The target is an SRPBCC family protein from Winogradskyella. Its binding site is a mainly helical surface where hydrophobic side chains lie between lysines, and the binder is a helical minibinder of 71 residues.

Target sequence: MQYTTEILINKPISEVIKKFNSADNLKHWQEGLVSTEHISGIPNELGAKMKLNFSFGKRKMEIIETVTKQDFPNEFHATYATKGVRNIQENYFKATENNITQWTSITDCQPTSFKISLMLFLIPSAFKKQTKTYMTNFKKFVEQGISIHKAN

Starting binder sequence: SARLERIMAGLSALYDYLFPRLLHPFDRFVDEGDTSEATIGAVLRASRQGEAVFAAEDRVEREMERARRAQ

Computed backbone of the complex, before any changes:
Amino acid sequence: MQYTTEILINKPISEVIKKFNSADNLKHWQEGLVSTEHISGIPNELGAKMKLNFSFGKRKMEIIETVTKQDFPNEFHATYATKGVRNIQENYFKATENNITQWTSITDCQPTSFKISLMLFLIPSAFKKQTKTYMTNFKKFVEQGISIHKAN
Amino acid sequence: SARLERIMAGLSALYDYLFPRLLHPFDRFVDEGDTSEATIGAVLRASRQGEAVFAAEDRVEREMERARRAQ
Repeated sequence: MQYTTEILINKPISEVIKKFNSADNLKHWQEGLVSTEHISGIPNELGAKMKLNFSFGKRKMEIIETVTKQDFPNEFHATYATKGVRNIQENYFKATENNITQWTSITDCQPTSFKISLMLFLIPSAFKKQTKTYMTNFKKFVEQGISIHKAN
Repeated sequence: SARLERIMAGLSALYDYLFPRLLHPFDRFVDEGDTSEATIGAVLRASRQGEAVFAAEDRVEREMERARRAQ
């Protein structure tokens, strides 16, 4: 299933990309992120692999990010592989006015398990909502410095 | 509600939001092979309710963005 999510960020594209292109910033807008681990390649360059470790209560999830294109400030594309699903994500950035950036995310959600396939069939809008949620968290972080990260 | 929106971050958050309504009967249906009318009904009902909520939120957000661009 492929879907597109688009938001406007009230910041210049250079500032948006600076925040987006930082692995240390991921915890500020990706809920449940515990740690990142560089696996191979040069960070955020073509072919780079990074492991993302998530925790949601007692549930843990590992995602392998593989960068498939990097052409900042315009584009960043990656695949995200976890148990039961592989997402192909394309990210496009465009300056639309002074201090406004349009972020368009195109996600191709490819289930690799029956359980995830059935969920995608039954409640597809939840997957789109999940994408909109972390993009909105990024918008708040860039515009207002609001972080979802809870220091312990 | 704000709790529902916060929980829906990520695939794991999807599981956490729906657990009391969908994931428990869904796991019974898929993993344990419980094909009872009650379990199937619970899965379908929770899925339709979740889909209706998320689709409505997405529509409202698009309408608000369209109105903002028209200003």

All structures and binding changes described here are computational predictions rather than experimental observations.

In the starting design, Leu22, Leu23, Phe26 and Phe29 of binder helix 1 cover target Leu118, Met119 and Ile123, while binder Asp27 and Asp31 pair with target Lys115. Helix 2 runs along the target from Leu122 to Lys132. Each trial makes substitutions in the running best, initially this design.

## Trial 1: A13W

A13W is expected to hurt binding. Binder Ala13, in helix 1, has no lasting contact with the target, and the tryptophan variant cannot be placed reliably. The added bulk may be poorly accommodated, but no lost contact explains the result.

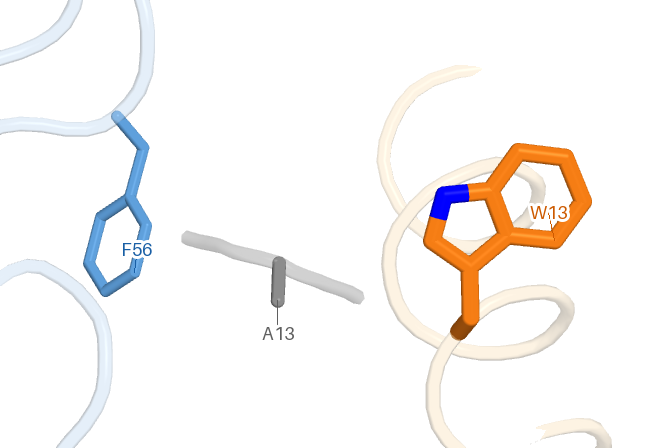
A13W overlaid on the earlier pose, with the old side chain in gray, the new one in orange and target Phe56 in blue. Each close-up shows one of several predicted models, with close polar atoms joined by dashes; the text follows the consensus of the predictions, so the two can differ.

## Trial 2: D16W/D27Y

With D16W/D27Y, predicted affinity decreases. In helix 1, Asp16 has no regular target partner, whereas Asp27 forms a salt bridge with target Lys115. Tyrosine cannot supply that charge, but the variant's pose is uncertain and either substitution could be responsible.

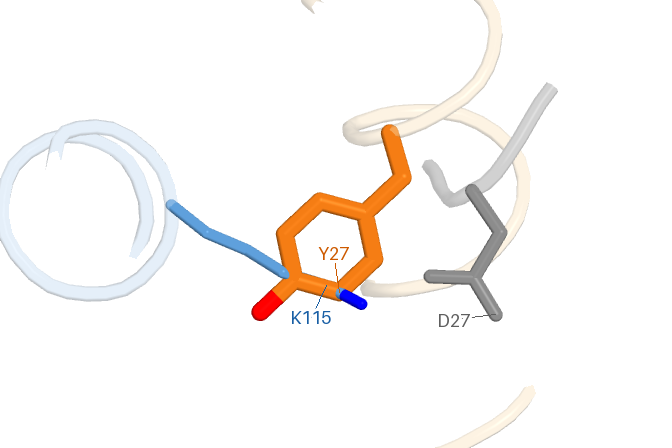
D27Y overlaid on the earlier pose, with target Lys115.

## Trial 3: A13F/D16Q

The pair A13F/D16Q is expected to hurt. Neither original helix 1 residue steadily touches the target, and the variant has no dependable binding geometry. Together with A13W, this suggests that an aromatic ring suits position 13 poorly, although glutamine may contribute.

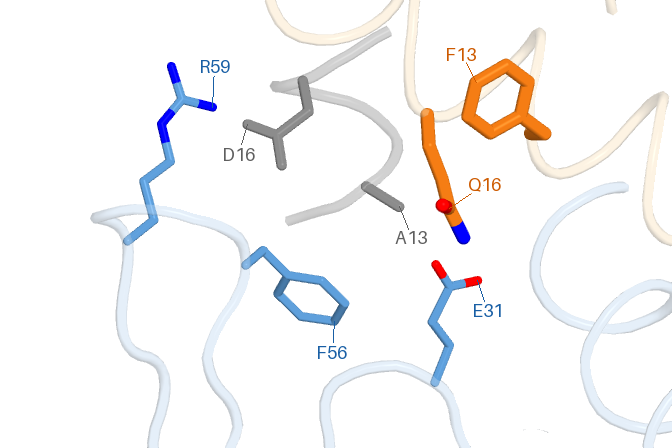
A13F/D16Q overlaid on the earlier pose, with target Glu31, Phe56 and Arg59.

## Trial 4: D16N

D16N leaves predicted affinity about the same. The binder shifts, but neither aspartate nor its neutral counterpart engages the target consistently. The charge appears dispensable in this background, and the substitution is not kept.

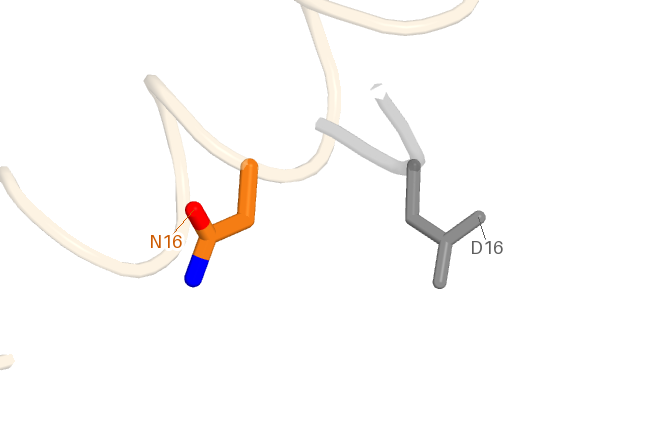
D16N, with the old binder overlaid on the new pose.

## Trial 5: L11K

L11K is expected to make little difference. Neither residue at this helix 1 position holds a target contact. The pose moves, bringing binder Tyr15 against target Glu31 and Phe56, and binder Leu23 against target Arg59, without a net predicted benefit. The starting design remains the running best.

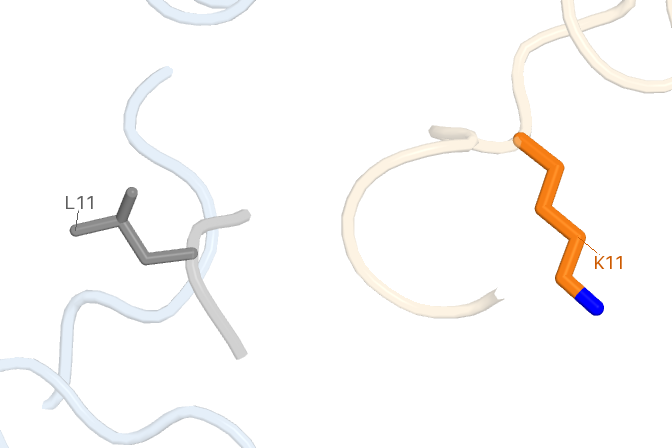
L11K, with the old binder overlaid on the new pose.

## Trial 6: D27W/E51L

Predicted affinity decreases with D27W/E51L. Glu51, in helix 2, lies against target Ile123, Pro124 and Ser125, and hydrogen-bonds to both the backbone and side chain of that serine. Leucine cannot make those bonds, nor can tryptophan replace the salt bridge from binder Asp27 to target Lys115. Either loss could matter, and the variant's placement is unresolved.

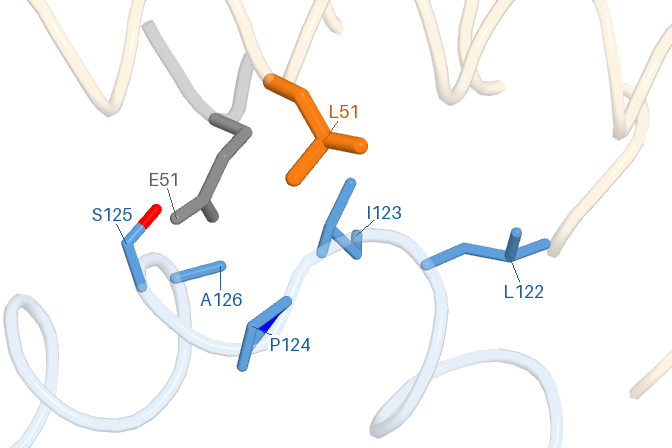
E51L beside target Leu122 through Ala126.

## Trial 7: S12A/E51L

S12A/E51L is also expected to hurt, and again no reliable pose emerges. Ser12 in helix 1 has no persistent target contact at this stage, so losing the Glu51 hydrogen bonds to target Ser125 is the likelier cause, though E51L is not tested alone.

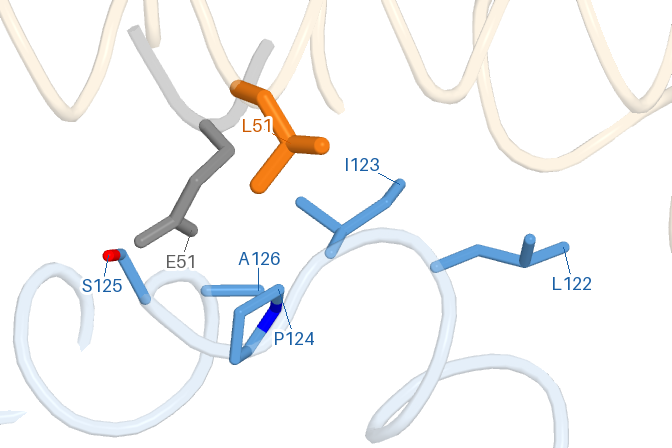
E51L with target Ile123, Pro124, Ser125 and their neighbors.

## Trial 8: H24D/E57M

With H24D/E57M, predicted affinity increases greatly, and this variant becomes the running best. In helix 1, His24 has no steady partner, while Asp24 forms a salt bridge with target Arg59. In helix 2, Met57 trades the glutamate's salt bridge with target Lys129 for packing against the same residue, plausibly along its hydrocarbon stem. The binder also repositions, and its Leu23 meets target Arg59. This trial cannot apportion the gain between the two substitutions.

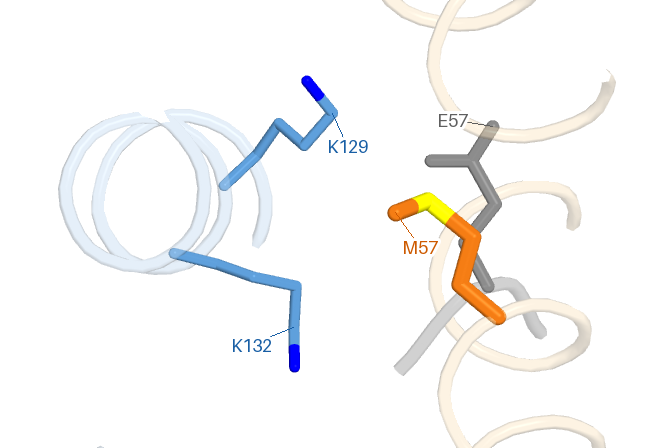
E57M with target Lys129 and Lys132.

## Trial 9: G50N

G50N is expected to help and is carried forward. Both residues only graze target Ser125. Elsewhere, binder Arg68 gains contact with target Leu8, and binder Leu23 loses contact with target Met119. The local contacts do not explain the gain, but replacing a flexible glycine may steady helix 2.

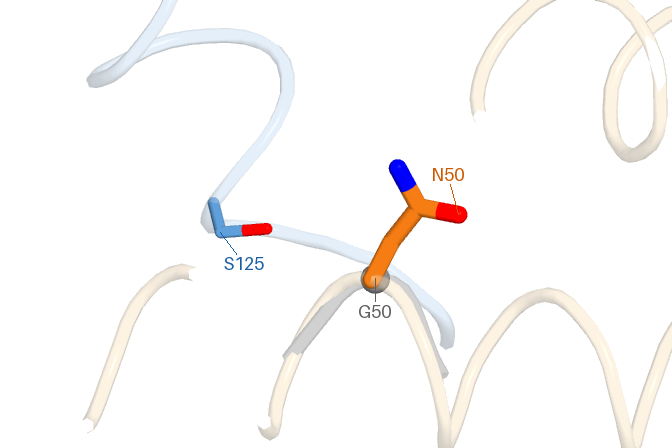
G50N with target Ser125.

## Trial 10: M57E

The reversion M57E sharply decreases predicted affinity, so Met57 stays. Glutamate regains its salt bridge with target Lys129, but binder Ser12 and Asp16 lose the hydrogen bond and salt bridge they now make with that lysine. Binder Tyr15 also loses its packing against target Ser125. This isolates position 57 as important, perhaps because methionine supports the lysine while leaving its charged tip available to helix 1.

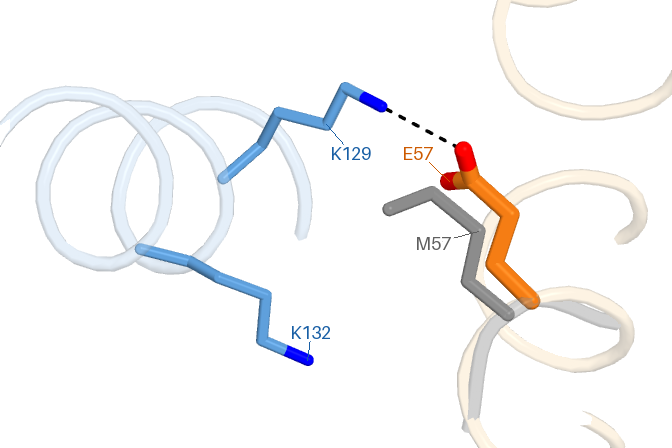
M57E with target Lys129 and Lys132.

## Trial 11: F26W/E51Q

F26W/E51Q is expected to hurt severely. In helix 1, Trp26 retains the phenylalanine's contacts with target Lys115, Leu118 and Met119 and adds Leu122. Gln51 gives up the glutamate's packing and hydrogen bonds around target Ser125, bonding instead to the backbone of target Leu122. Binder Ser47 bonds there too, while binder Ser12 loses its bond to target Lys129. The loss around Ser125 is a plausible cause, although tryptophan's size may also matter.

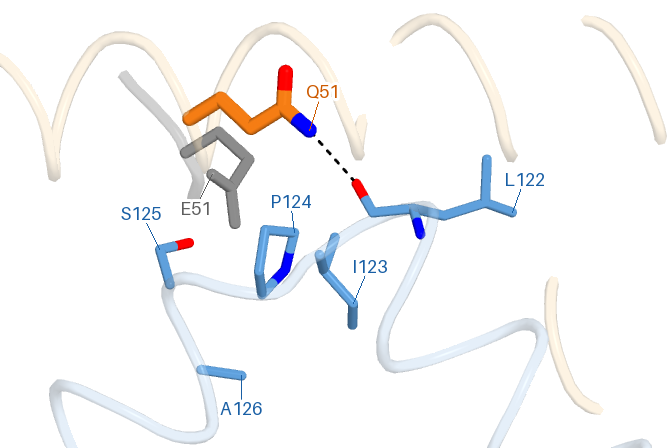
E51Q beside target Leu122 through Ala126.

## Trial 12: F26E/D27W

A large decrease in predicted affinity follows F26E/D27W, and the variant cannot be positioned with confidence. A charge replaces the ring that covers target Leu118 and Met119, and tryptophan removes an acid that by now pairs with both target Arg59 and Lys115. Both changes look chemically unsuitable, but their effects are not separated.

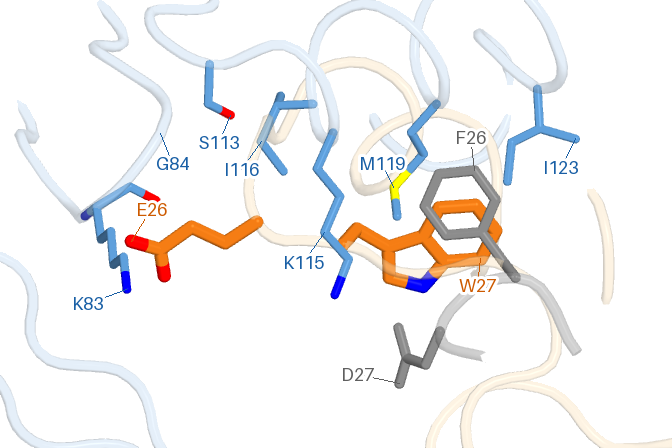
F26E/D27W overlaid on the earlier pose, with target residues including Lys115, Met119 and Ile123.

## Trial 13: L23P

L23P is expected to hurt greatly. Binder Leu23 rests against target Arg59 and hydrogen-bonds to it through the backbone, whereas the proline variant has no trustworthy pose. Proline lacks a backbone amide hydrogen and may distort this part of helix 1.

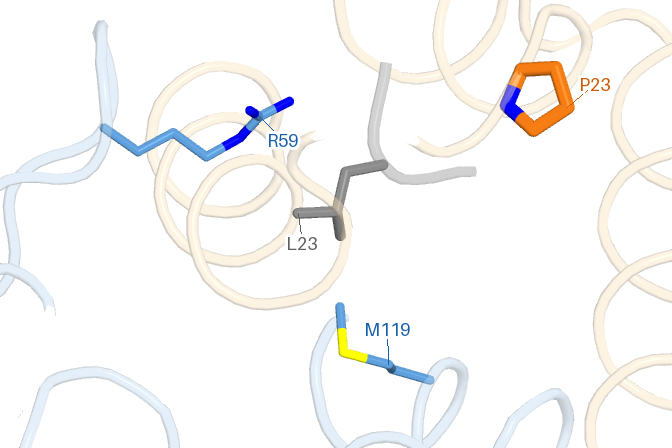
L23P overlaid on the earlier pose, with target Arg59 and Met119.

## Trial 14: N50A

Predicted affinity holds roughly steady with N50A, so the running best retains Asn50. Alanine likewise only brushes target Ser125, and binder Tyr15 gains contact with target Ala126. The earlier benefit at position 50 may therefore come from removing glycine more than from adding an amide.

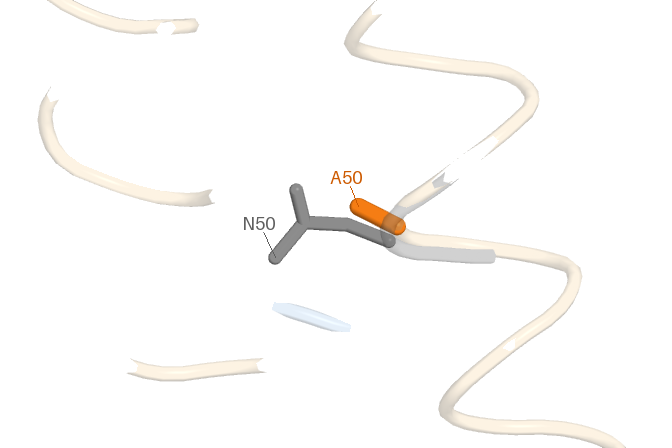
N50A in the binder.

## Trial 15: L22F

L22F increases predicted affinity and joins the running best. Leu22 in helix 1 contacts target Ile123, while phenylalanine also reaches Met119 and Leu122, probably filling this hydrophobic patch better. Binder Phe26 now touches target Leu122, binder Ser47 hydrogen-bonds to that leucine's backbone, and binder Tyr15 meets target Ala126.

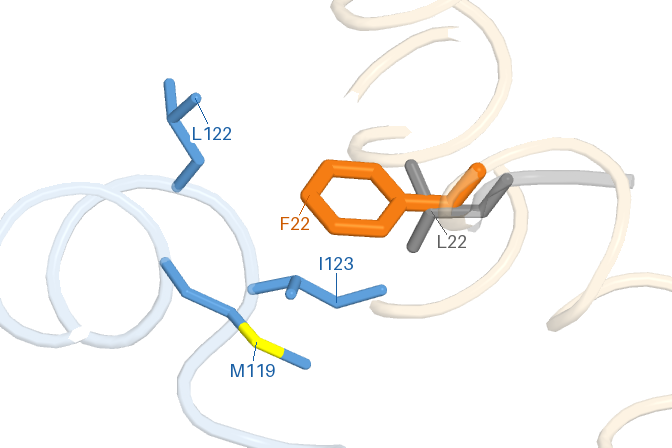
L22F with target Met119, Leu122 and Ile123.

## Trial 16: R68K

R68K is expected neither to help nor to hurt, and is not kept. Near the end of helix 2, both basic side chains make only glancing contact with target Leu8, consistent with a peripheral role.

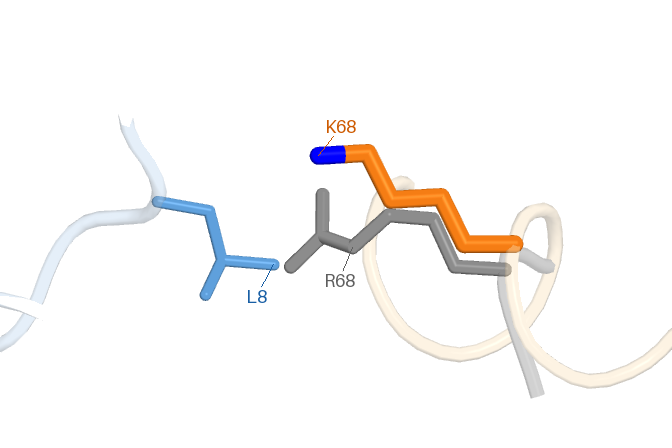
R68K with target Leu8.

## The overall best design

The best design carries L22F/H24D/G50N/E57M, and its predicted affinity is far higher than that of the start. Its interface is modelled with confidence.

Final binder sequence: SARLERIMAGLSALYDYLFPRFLDPFDRFVDEGDTSEATIGAVLRASRQNEAVFAAMDRVEREMERARRAQ

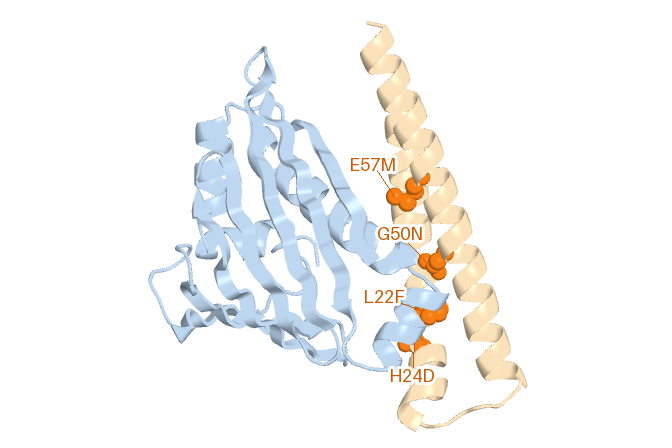
The final complex, with the target in pale blue, the binder in pale orange and the side chains that differ from the start as orange spheres.

## What this target wants

The predictions favor a hydrophobic center bordered by acids. Binder Phe22 and Phe26, supported by Phe19 and Phe29, cover the target patch of Leu118, Met119, Leu122 and Ile123. Binder Asp24, Asp27 and Asp31 supply the charges that meet target Arg59 and Lys115, although none is tested alone.

On helix 2, the clearest preference is for methionine over glutamate at position 57, with binder Ser12 and Asp16 providing the polar contacts to target Lys129. The models also favor keeping Glu51 against target Ser125, and asparagine or alanine over glycine at position 50. Binder Phe54 and Glu61 extend the interface to target Lys132.

The predictions argue against proline at binder position 23 and aromatic bulk at 13. Less certainly, because the evidence comes from paired substitutions, they disfavor aromatics at 27, glutamate or tryptophan at 26, and leucine or glutamine at 51.